The target is a glutathione peroxidase from Aureicoccus marinus, and the binder is a 76-residue minibinder.

Target sequence: MDSLQNSLDKLQNRKENTLADPLVSIYEIPVTSLNGEPLDMKQFKGKYLLIVNVASRCGFTKQYKAMEAVYQEYGERLAMLGMPCNQFAGQEPGNAEEIQAFCDRHFGVSFPLSEKVKVKGTDQHPVYSWLTKAEQNGRMDTKVKWNFQKYLIDPEGRLVDVFYSVTAPDSNKILRHLN

Starting binder sequence: QNLEALRSYLEQLEVMLAEFEKVMRAIMQGQGPDYYDFDEEEAPDGNLESQMAAVAEDFADMLAELLENIAEELEQ

Structure prediction before any mutation:
């Protein structure tokens, strides 16, 4: 079985790529917040931004605690955006009010959340089209593999890297970029 | 090496394997598309083998990253 070796080769190739300017600005992409108001992506200019597809009924859902802790500690240098998604095992079935109540009650989430979006397929949200397609982000083609996948954007709007579900949001792999 | 960080990585591994089992069980029961949105490149003919292969590849990518995380921790 060569699947694991293929995966290790992908990781090595990704590490060798240089940071590149995007072909389309992520800051110009329209986003709707969980409460239905516009969420202006330009607010994130000048900070690193961690974008995470989230769900309330996933084994990884306790990562919300680390996301909030990182947001509270590093908010001067790192913005956080959670984008709820139901495409993996139906693990975000609730409407906007149910999602907000869960995040408030269980984790005290204070960082922005978007409305529920699709993160893969032909109808994926334009933010995820940008994150996953090198023709837009200028750096890499990826796909979202599960809940709690993370994309790091630098203060100039360049895609830095992707981190899968198993990399916690407070991992040094992510936080070392903030220096 | 930090034993607390290694325990955290092992916890993430356990979670990942449980999520993998859930989706693979759904595929074997004929419920794959209800639990995982396969695009045309992942499962072009929609058959069981293609669905299982697509999911296995995605979780292998996650496992590889976890192994890299552990290796980096052991180097510190």
């Amino acid at each position: 079985m060569d699947s694991l070796q293929n995966s290790l080769d992908k990781l090595q190739n990704r590490k060798e790529n240089t940071l590149a300017d995007p072909l389309v600005s992520i800051y110009e992409i329209p986003v709707t917040s969980l409460n239905g108001e516009p969420l202006d992506m330009k607010q994130f200019k000048g900070k690193y931004l961690l974008i995470v597809n989230v769900a309330s009924r996933c084994g990884f859902t306790k990562q919300y605690k680390a996301m909030e802790a990182v947001y509270q500690e590093y908010g001067e240098r790192l913005a956080m955006l959670g984008m709820p998604c139901n495409q993996f095992a139906g693990q975000e079935p609730g409407n906007a009010e149910e999602i907000q109540a869960f995040c408030d009650r269980h984790f005290g989430v204070s960082f922005p959340l978007s409305e529920k979006v699709k993160v893969k397929g032909t109808d994926q949200h334009p933010v995820y089209s940008w994150l996953t397609k090198a023709e837009q982000n200028g750096r890499m083609d990826t796909k979202v593999k599960w809940n709690f996948q993370k994309y790091l954007i630098d203060p100039e709007g360049r895609l830095v890297d992707v981190f899968y579900s198993v990399t916690a949001p407070d991992s040094n792999k992510i936080l070392r970029h903030l220096n | 090496q930090n034993l607390e960080a290694l325990r955290s990585y092992l916890e993430q591994l356990e979670v990942m394997l449980a999520e993998f089992e859930k989706v693979m069980r759904a595929i074997m029961q004929g419920q794959g598309p209800d639990y995982y949105d396969f695009d045309e490149e992942e499962a072009p003919d929609g058959n069981l083998e293609s669905q299982m292969a697509a999911v296995a590849e995605d979780f292998a990518d996650m496992l590889a990253e976890l192994l890299e995380n552990i290796a980096e921790e052991l180097e510190q």

The site on the target combines exposed aromatic and aliphatic side chains (Phe60, Phe88, Trp146, Tyr164, Val166) with basic ones (including Lys120, Lys143, Lys145, Lys173) and an N-terminal helix. The binder meets it with helices 1 and 3, the end of helix 2 and the loop that follows. All structures and outcomes here are computed predictions, and none is a laboratory measurement. Substitutions always refer to the binder, and each mutant is made from, and compared with, the best design so far.

## Mutant 1

With p.Met16Leu, the modelled interaction is essentially unchanged. Methionine at this helix 1 position rests against target Val166. Leucine keeps that contact and also reaches Phe60, without evident benefit, so the starting design stays.

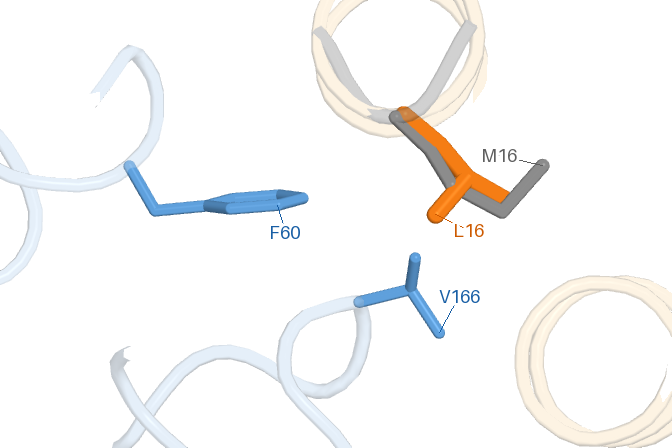
Close-up of p.Met16Leu beside target Phe60 and Val166, with the old side chain gray, the new one orange and target residues blue. Only one of the repeated predictions is pictured each time, with dashes for its possible hydrogen bonds; only those that persist from model to model count as bonds in the text.

## Mutant 2

The combination p.Gln12Asn/p.Glu42Asp/p.Met62Lys makes the modelled interaction much weaker. In helix 1, Asn12 trades a hydrogen bond to target Gln63 for one to the Val166 backbone. In the loop, Asp42 retains the salt bridges to target Lys120 and Lys143 but packs less against the latter. In helix 3, the new lysine lies against target Trp146 and Tyr164, as methionine did, and binder Glu19 and Phe59 lose contacts with Trp146. A positive charge near target Lys145 may be costly, although no substitution is isolated here.

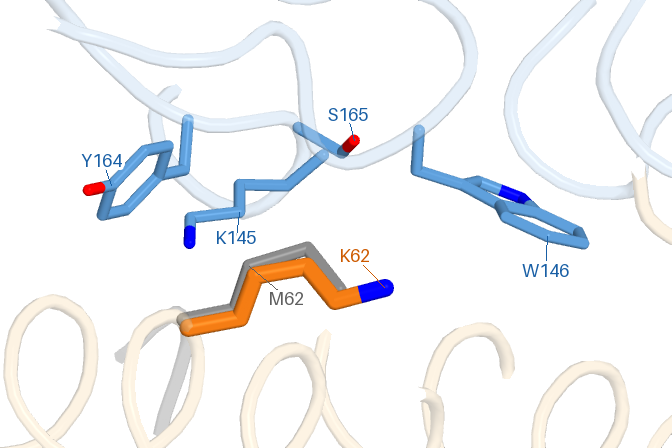
p.Met62Lys with target Lys145, Trp146, Tyr164 and Ser165.

## Mutant 3

Alone, p.Gln12Asn leaves the modelled interaction about as strong as before. The shorter amide again exchanges target Gln63 for the Val166 backbone as its hydrogen-bond partner. The loss in mutant 2 therefore probably involves position 42, position 62 or both.

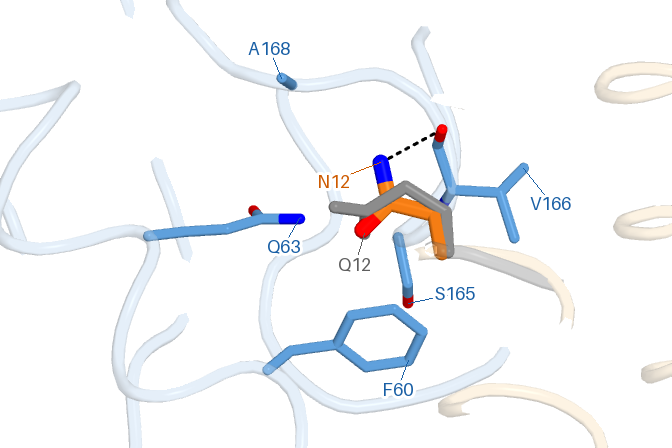
p.Gln12Asn with target Phe60, Gln63, Val166 and Ala168.

## Mutant 4

No appreciable change in the modelled interaction follows p.Gln12Lys/p.Met16Leu/p.Ala64Leu. Lys12 gives up the hydrogen bond to target Gln63, while both it and Leu16 still touch Val166. In helix 3, Leu64 extends alanine's contacts with target Ser7 and Leu8 to Leu4 and Leu11. This added nonpolar contact brings no net gain, and the starting design remains the best design so far.

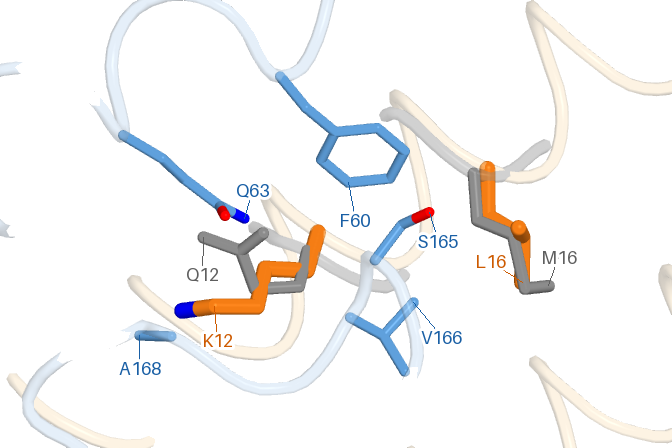
p.Gln12Lys/p.Met16Leu with target Phe60, Gln63, Val166 and Ala168.

## Mutant 5

The modelled interaction holds steady with p.Tyr35Leu. Both residues, in helix 2, lie against target Ala89 and form a backbone-to-backbone hydrogen bond with it. That bond needs no particular side chain, which may explain why the ring is dispensable.

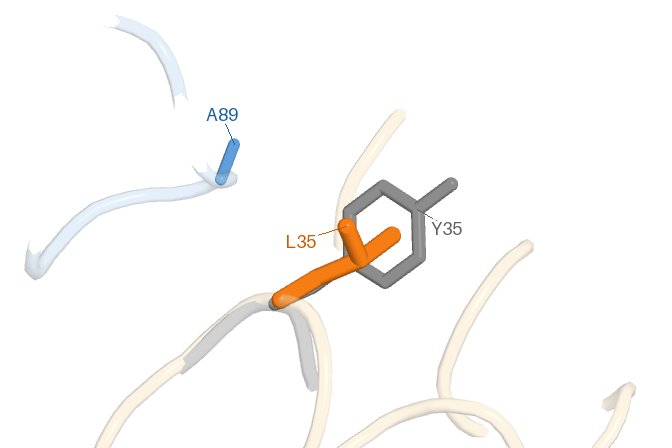
p.Tyr35Leu beside target Ala89.

## Mutant 6

With p.Met16Trp/p.Met62Leu/p.Leu66Lys, the modelled interaction gets weaker. Trp16 and Lys66, the latter in helix 3, both keep contact with target Val166, but binder Gln12 loses it. Leu62 stays against target Tyr164 and touches Lys145 instead of Trp146. Crowding by tryptophan, a charge beside a nonpolar residue and the lost Trp146 contact are all plausible causes.

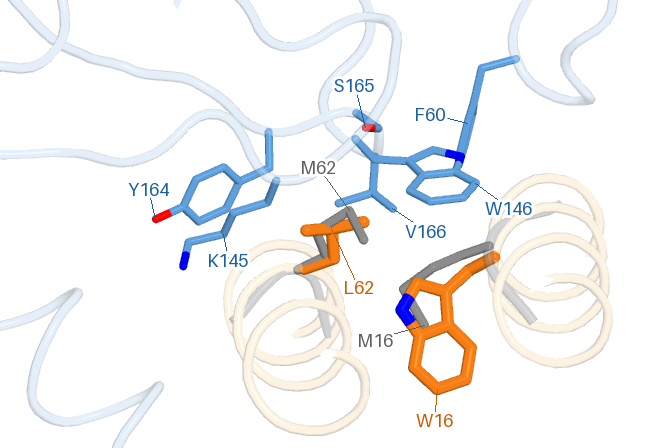
p.Met16Trp/p.Met62Leu with target Phe60, Lys145, Trp146, Tyr164 and Val166.

## Mutant 7

The mutant p.Val15Ile/p.Met16Ala/p.Ala60Gly shows a modelled interaction similar to that of the starting design. Ile15 in helix 1 covers target Gly59 and Phe60, as valine did. Ala16 only grazes target Phe60 and Val166, and Gly60 in helix 3 loses touch with target Ser3. Binder Met62 now reaches Val166, perhaps compensating for the smaller residue at position 16.

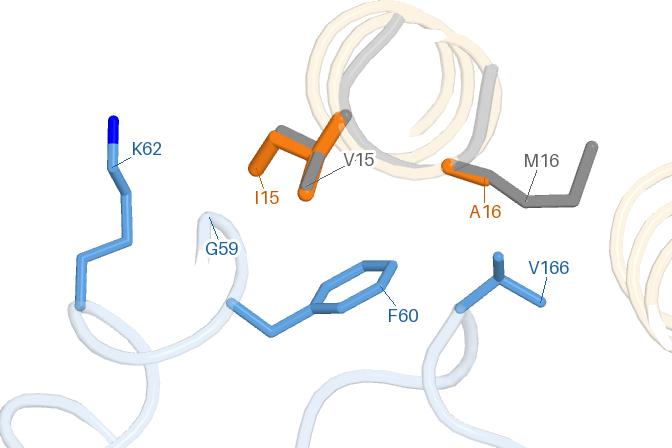
p.Val15Ile/p.Met16Ala with target Gly59, Phe60, Lys62 and Val166.

## Mutant 8

The substitution p.Glu19Lys weakens the modelled interaction. From helix 1, glutamate hydrogen-bonds to the target's Gly59 backbone, Gln91 and Trp146, and packs against Phe60 and Trp146. Lysine keeps only the packing against Trp146. Its ammonium group cannot accept hydrogen bonds, so this spot appears to need an acceptor, and Glu19 is retained.

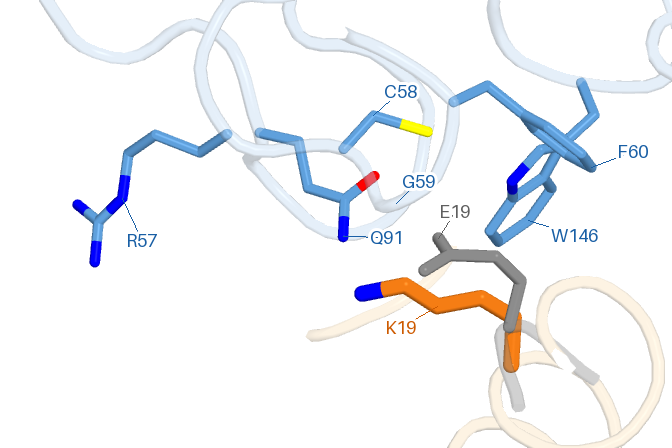
p.Glu19Lys with target Gly59, Phe60, Gln91 and Trp146.

## Mutant 9

With p.Ser8Gln/p.Gln12Phe/p.Glu40Pro, the modelled interaction gets stronger. Phe12 gives up glutamine's hydrogen bond and settles among target Phe60, Gln63, Val166 and Ala168, a largely nonpolar patch suited to an aromatic ring. Gln8 in helix 1 only brushes Ala168, and loop position 40 has no stable target contact before or after. Phe12 is the likeliest contributor, but it is not tested alone. All three substitutions are carried forward.

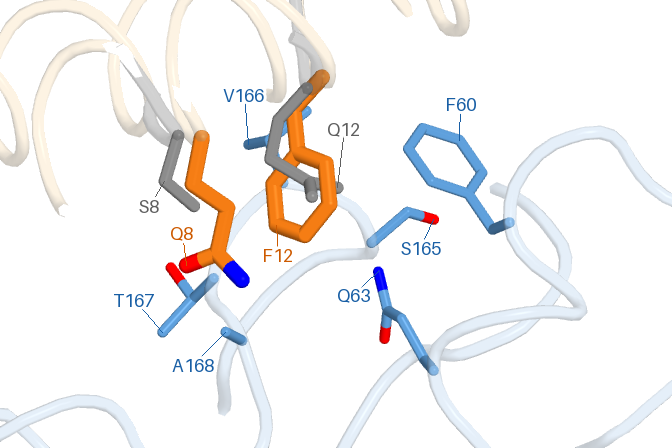
p.Ser8Gln/p.Gln12Phe with target Phe60, Gln63, Val166 and Ala168.

## Mutant 10

A weaker modelled interaction results from p.Tyr36Leu/p.Asp37Tyr/p.Glu65Leu. In the loop, Tyr36 had lain against target Phe88 and Trp146 and bonded to the Lys145 backbone, whereas leucine makes only glancing contacts. Tyr37 stays near target Gln87 and Lys120 but loses the backbone hydrogen bond to Lys120. In helix 3, Leu65 still touches target Tyr164 and Val166 but cannot form glutamate's salt bridge to Arg14 or its hydrogen bonds to Thr167 and the Tyr164 backbone. Any of these losses could contribute.

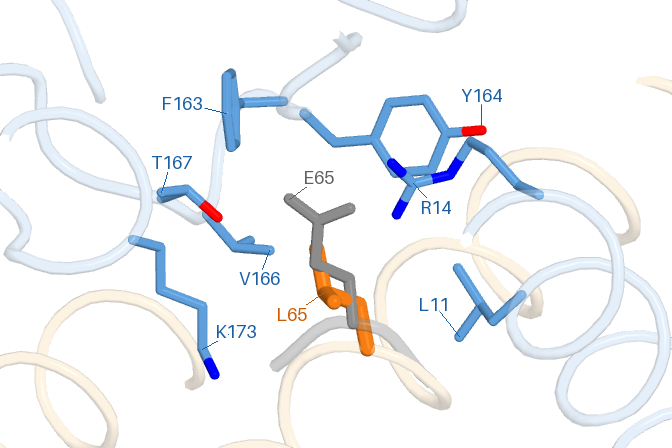
p.Glu65Leu with target Arg14, Phe163, Tyr164, Val166 and Thr167.

## Mutant 11

The modelled interaction weakens sharply with p.Asp58Thr/p.Glu65Ala/p.Asn69Trp, all in helix 3. Thr58 lacks aspartate's salt bridges to target Lys143 and Lys145. Ala65 retains only a contact with target Tyr164. Trp69 leans on target Lys173 but loses asparagine's hydrogen bonds to it, to Thr167 and to the Val166 backbone. Together, the losses suggest that this helix relies on polar pairing, although their individual costs are unknown.

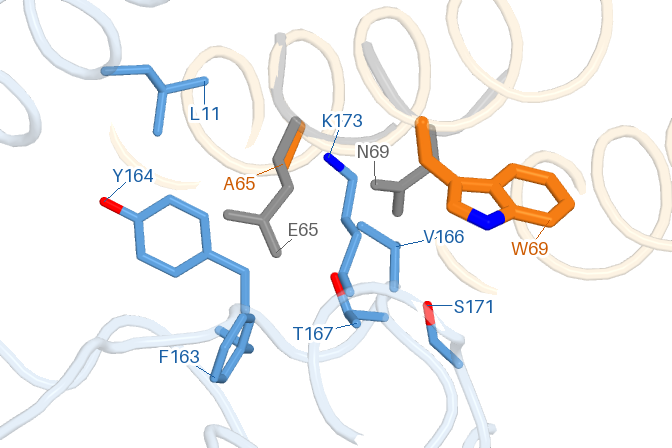
p.Glu65Ala/p.Asn69Trp with target Tyr164, Val166, Thr167 and Lys173.

## Mutant 12

The substitution p.Asp37Pro strengthens the modelled interaction. Proline gives up aspartate's hydrogen bond to target Gln87, keeps the backbone bond to Lys120, and adds Phe88 to its packing against those residues. Binder Tyr36 shifts its hydrogen bond from the target's Lys145 backbone to Lys120, and binder Glu42 regains a salt bridge there. The proline ring probably helps by restraining the loop while offering Phe88 a nonpolar surface. This mutant becomes the best design so far.

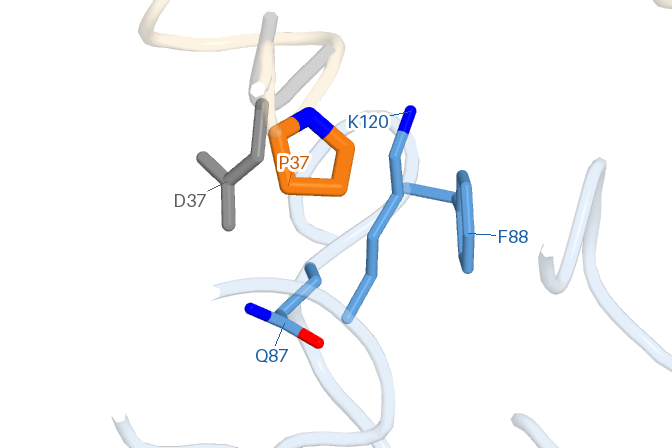
p.Asp37Pro with target Gln87, Phe88 and Lys120.

## Mutant 13

With p.Asp39Glu, the modelled interaction stays level. Aspartate in the loop only skims target Lys120 and Gly121, whereas the longer glutamate rests against Lys120 and hydrogen-bonds to the Gly121 backbone. These contacts yield no clear advantage, and the substitution is not kept.

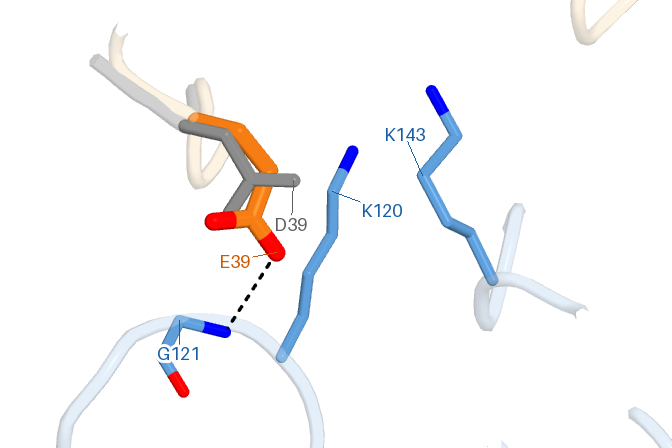
p.Asp39Glu with target Lys120, Gly121 and Lys143.

## Mutant 14

The modelled interaction is little affected by p.Asp61Glu in helix 3. Glutamate loses the hydrogen bonds to target Ser7 and the salt bridge to Lys10, but preserves the bridge to Lys145 and hydrogen-bonds to Tyr164. Either acid appears adequate, and Asp61 stays.

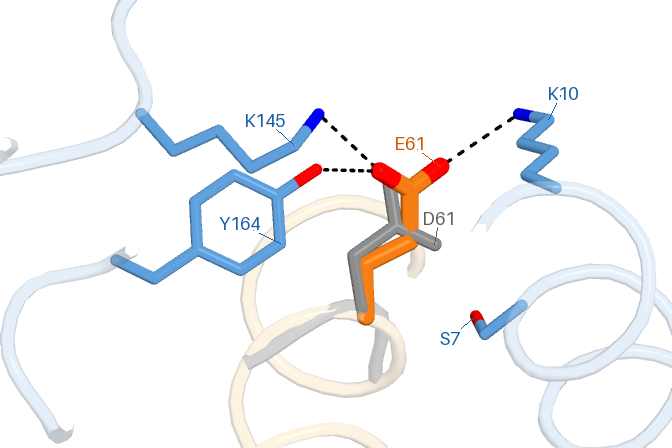
p.Asp61Glu with target Ser7, Lys10, Lys145 and Tyr164.

## Mutant 15

With p.Asp58Glu, the modelled interaction becomes far weaker. Both acids lie against target Lys145 and form a salt bridge with it, so the direct contacts do not explain the result. Elsewhere, binder Tyr35 loses its backbone bond to target Ala89, and binder Tyr36 loses contact with Phe88 as the loop's bonds to Lys120 rearrange. The longer side chain may displace this segment.

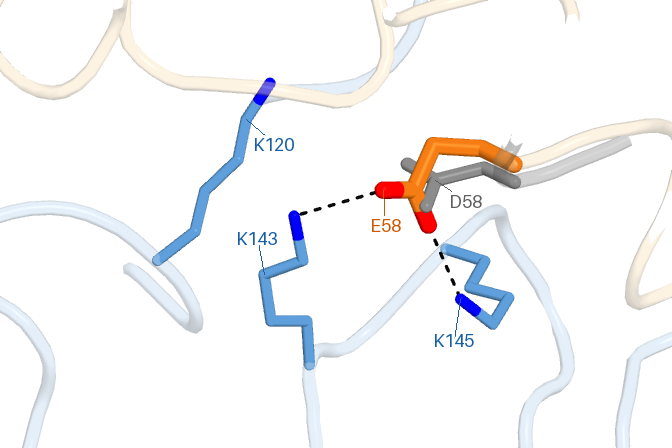
p.Asp58Glu with target Lys120, Lys143 and Lys145.

## Mutant 16

The combination p.Pro37Leu/p.Ala60Val/p.Leu66Phe gives a weaker modelled interaction. Leu37 keeps its contacts with target Lys120 but no longer lies against Gln87 or Phe88. Val60 meets target Ser3 and Leu4 more firmly than alanine did, and Phe66 touches Val166 as leucine did. Losing the proline is a reasonable explanation given mutant 12, though the larger helix 3 residues may also contribute.

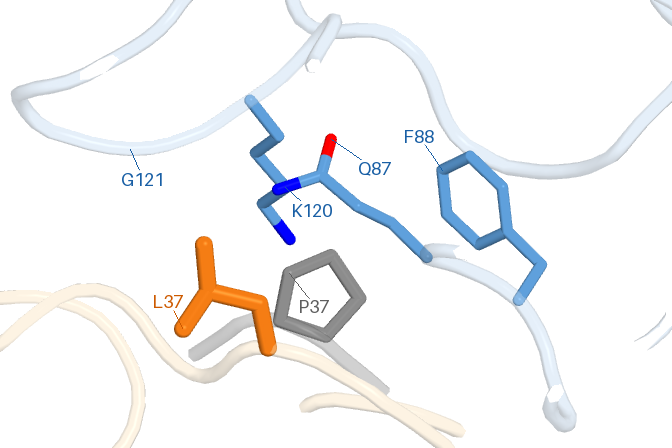
p.Pro37Leu with target Gln87, Phe88, Lys120 and Gly121.

## Mutant 17

The substitution p.Tyr35Met has no notable effect on the modelled interaction. Like tyrosine and leucine, methionine maintains both the packing and the backbone hydrogen bond with target Ala89, again suggesting tolerance of different large, uncharged side chains.

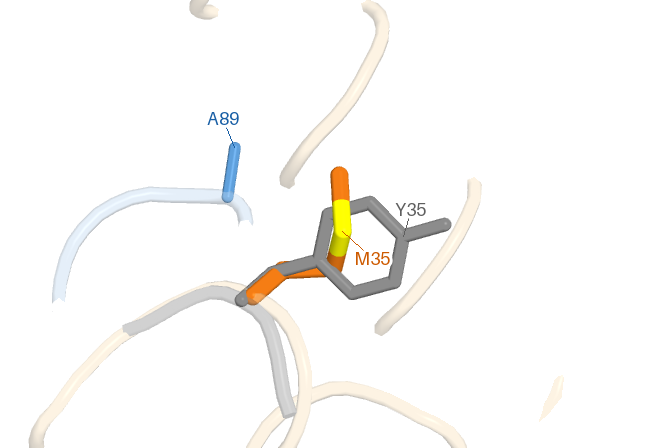
p.Tyr35Met beside target Ala89.

## Mutant 18

With p.Val15Ile/p.Tyr35Met/p.Glu75Gln, the modelled interaction is about the same. Ile15 preserves the contacts with target Gly59 and Phe60, and Met35 those with Ala89. Position 75 in helix 3 makes no lasting target contact with either side chain. None of these substitutions is carried forward.

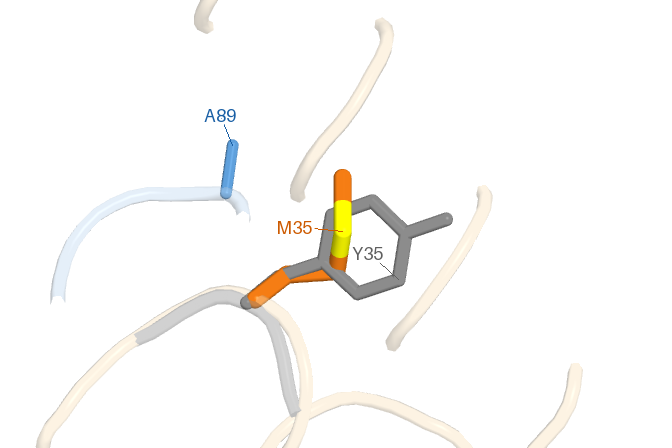
p.Tyr35Met, as part of the combined mutant, beside target Ala89.

## Best design and target preferences

The best design overall is mutant 12, which differs from the start by p.Ser8Gln/p.Gln12Phe/p.Asp37Pro/p.Glu40Pro. Its modelled interaction is far stronger than that of the starting design, and its interface is predicted with confidence.

Final binder sequence: QNLEALRQYLEFLEVMLAEFEKVMRAIMQGQGPDYYPFDPEEAPDGNLESQMAAVAEDFADMLAELLENIAEELEQ

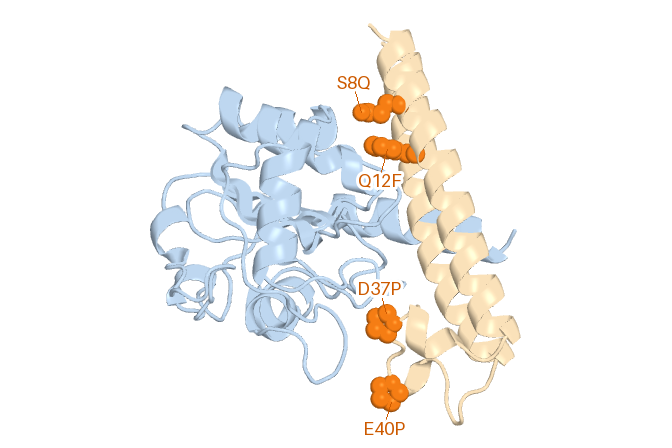
The whole final complex, with the target pale blue, the binder pale orange and side chains that differ from the start as orange spheres.

The predictions favor a binder that covers the target's nonpolar patches and pairs acids with the surrounding basic residues. Single substitutions support a hydrogen-bond acceptor such as glutamate at binder position 19, proline at 37 against target Phe88, and the short acid aspartate at 58 beside target Lys145.

Combined mutants point, less certainly, to phenylalanine at binder position 12 between target Phe60 and Val166, and to tyrosine at 36 and methionine at 62 against target Trp146. They also favor keeping binder Glu65 and Asn69 for their polar bonds to target Arg14, Thr167 and Lys173. Binder position 15 accepts valine or isoleucine, 16 methionine or leucine, 35 tyrosine, leucine or methionine, and 61 either acid.

The predictions disfavor lysine at binder position 19 and glutamate at 58. They also suggest avoiding lysine at 62 and 66, and nonpolar replacements for the polar contacts of helix 3.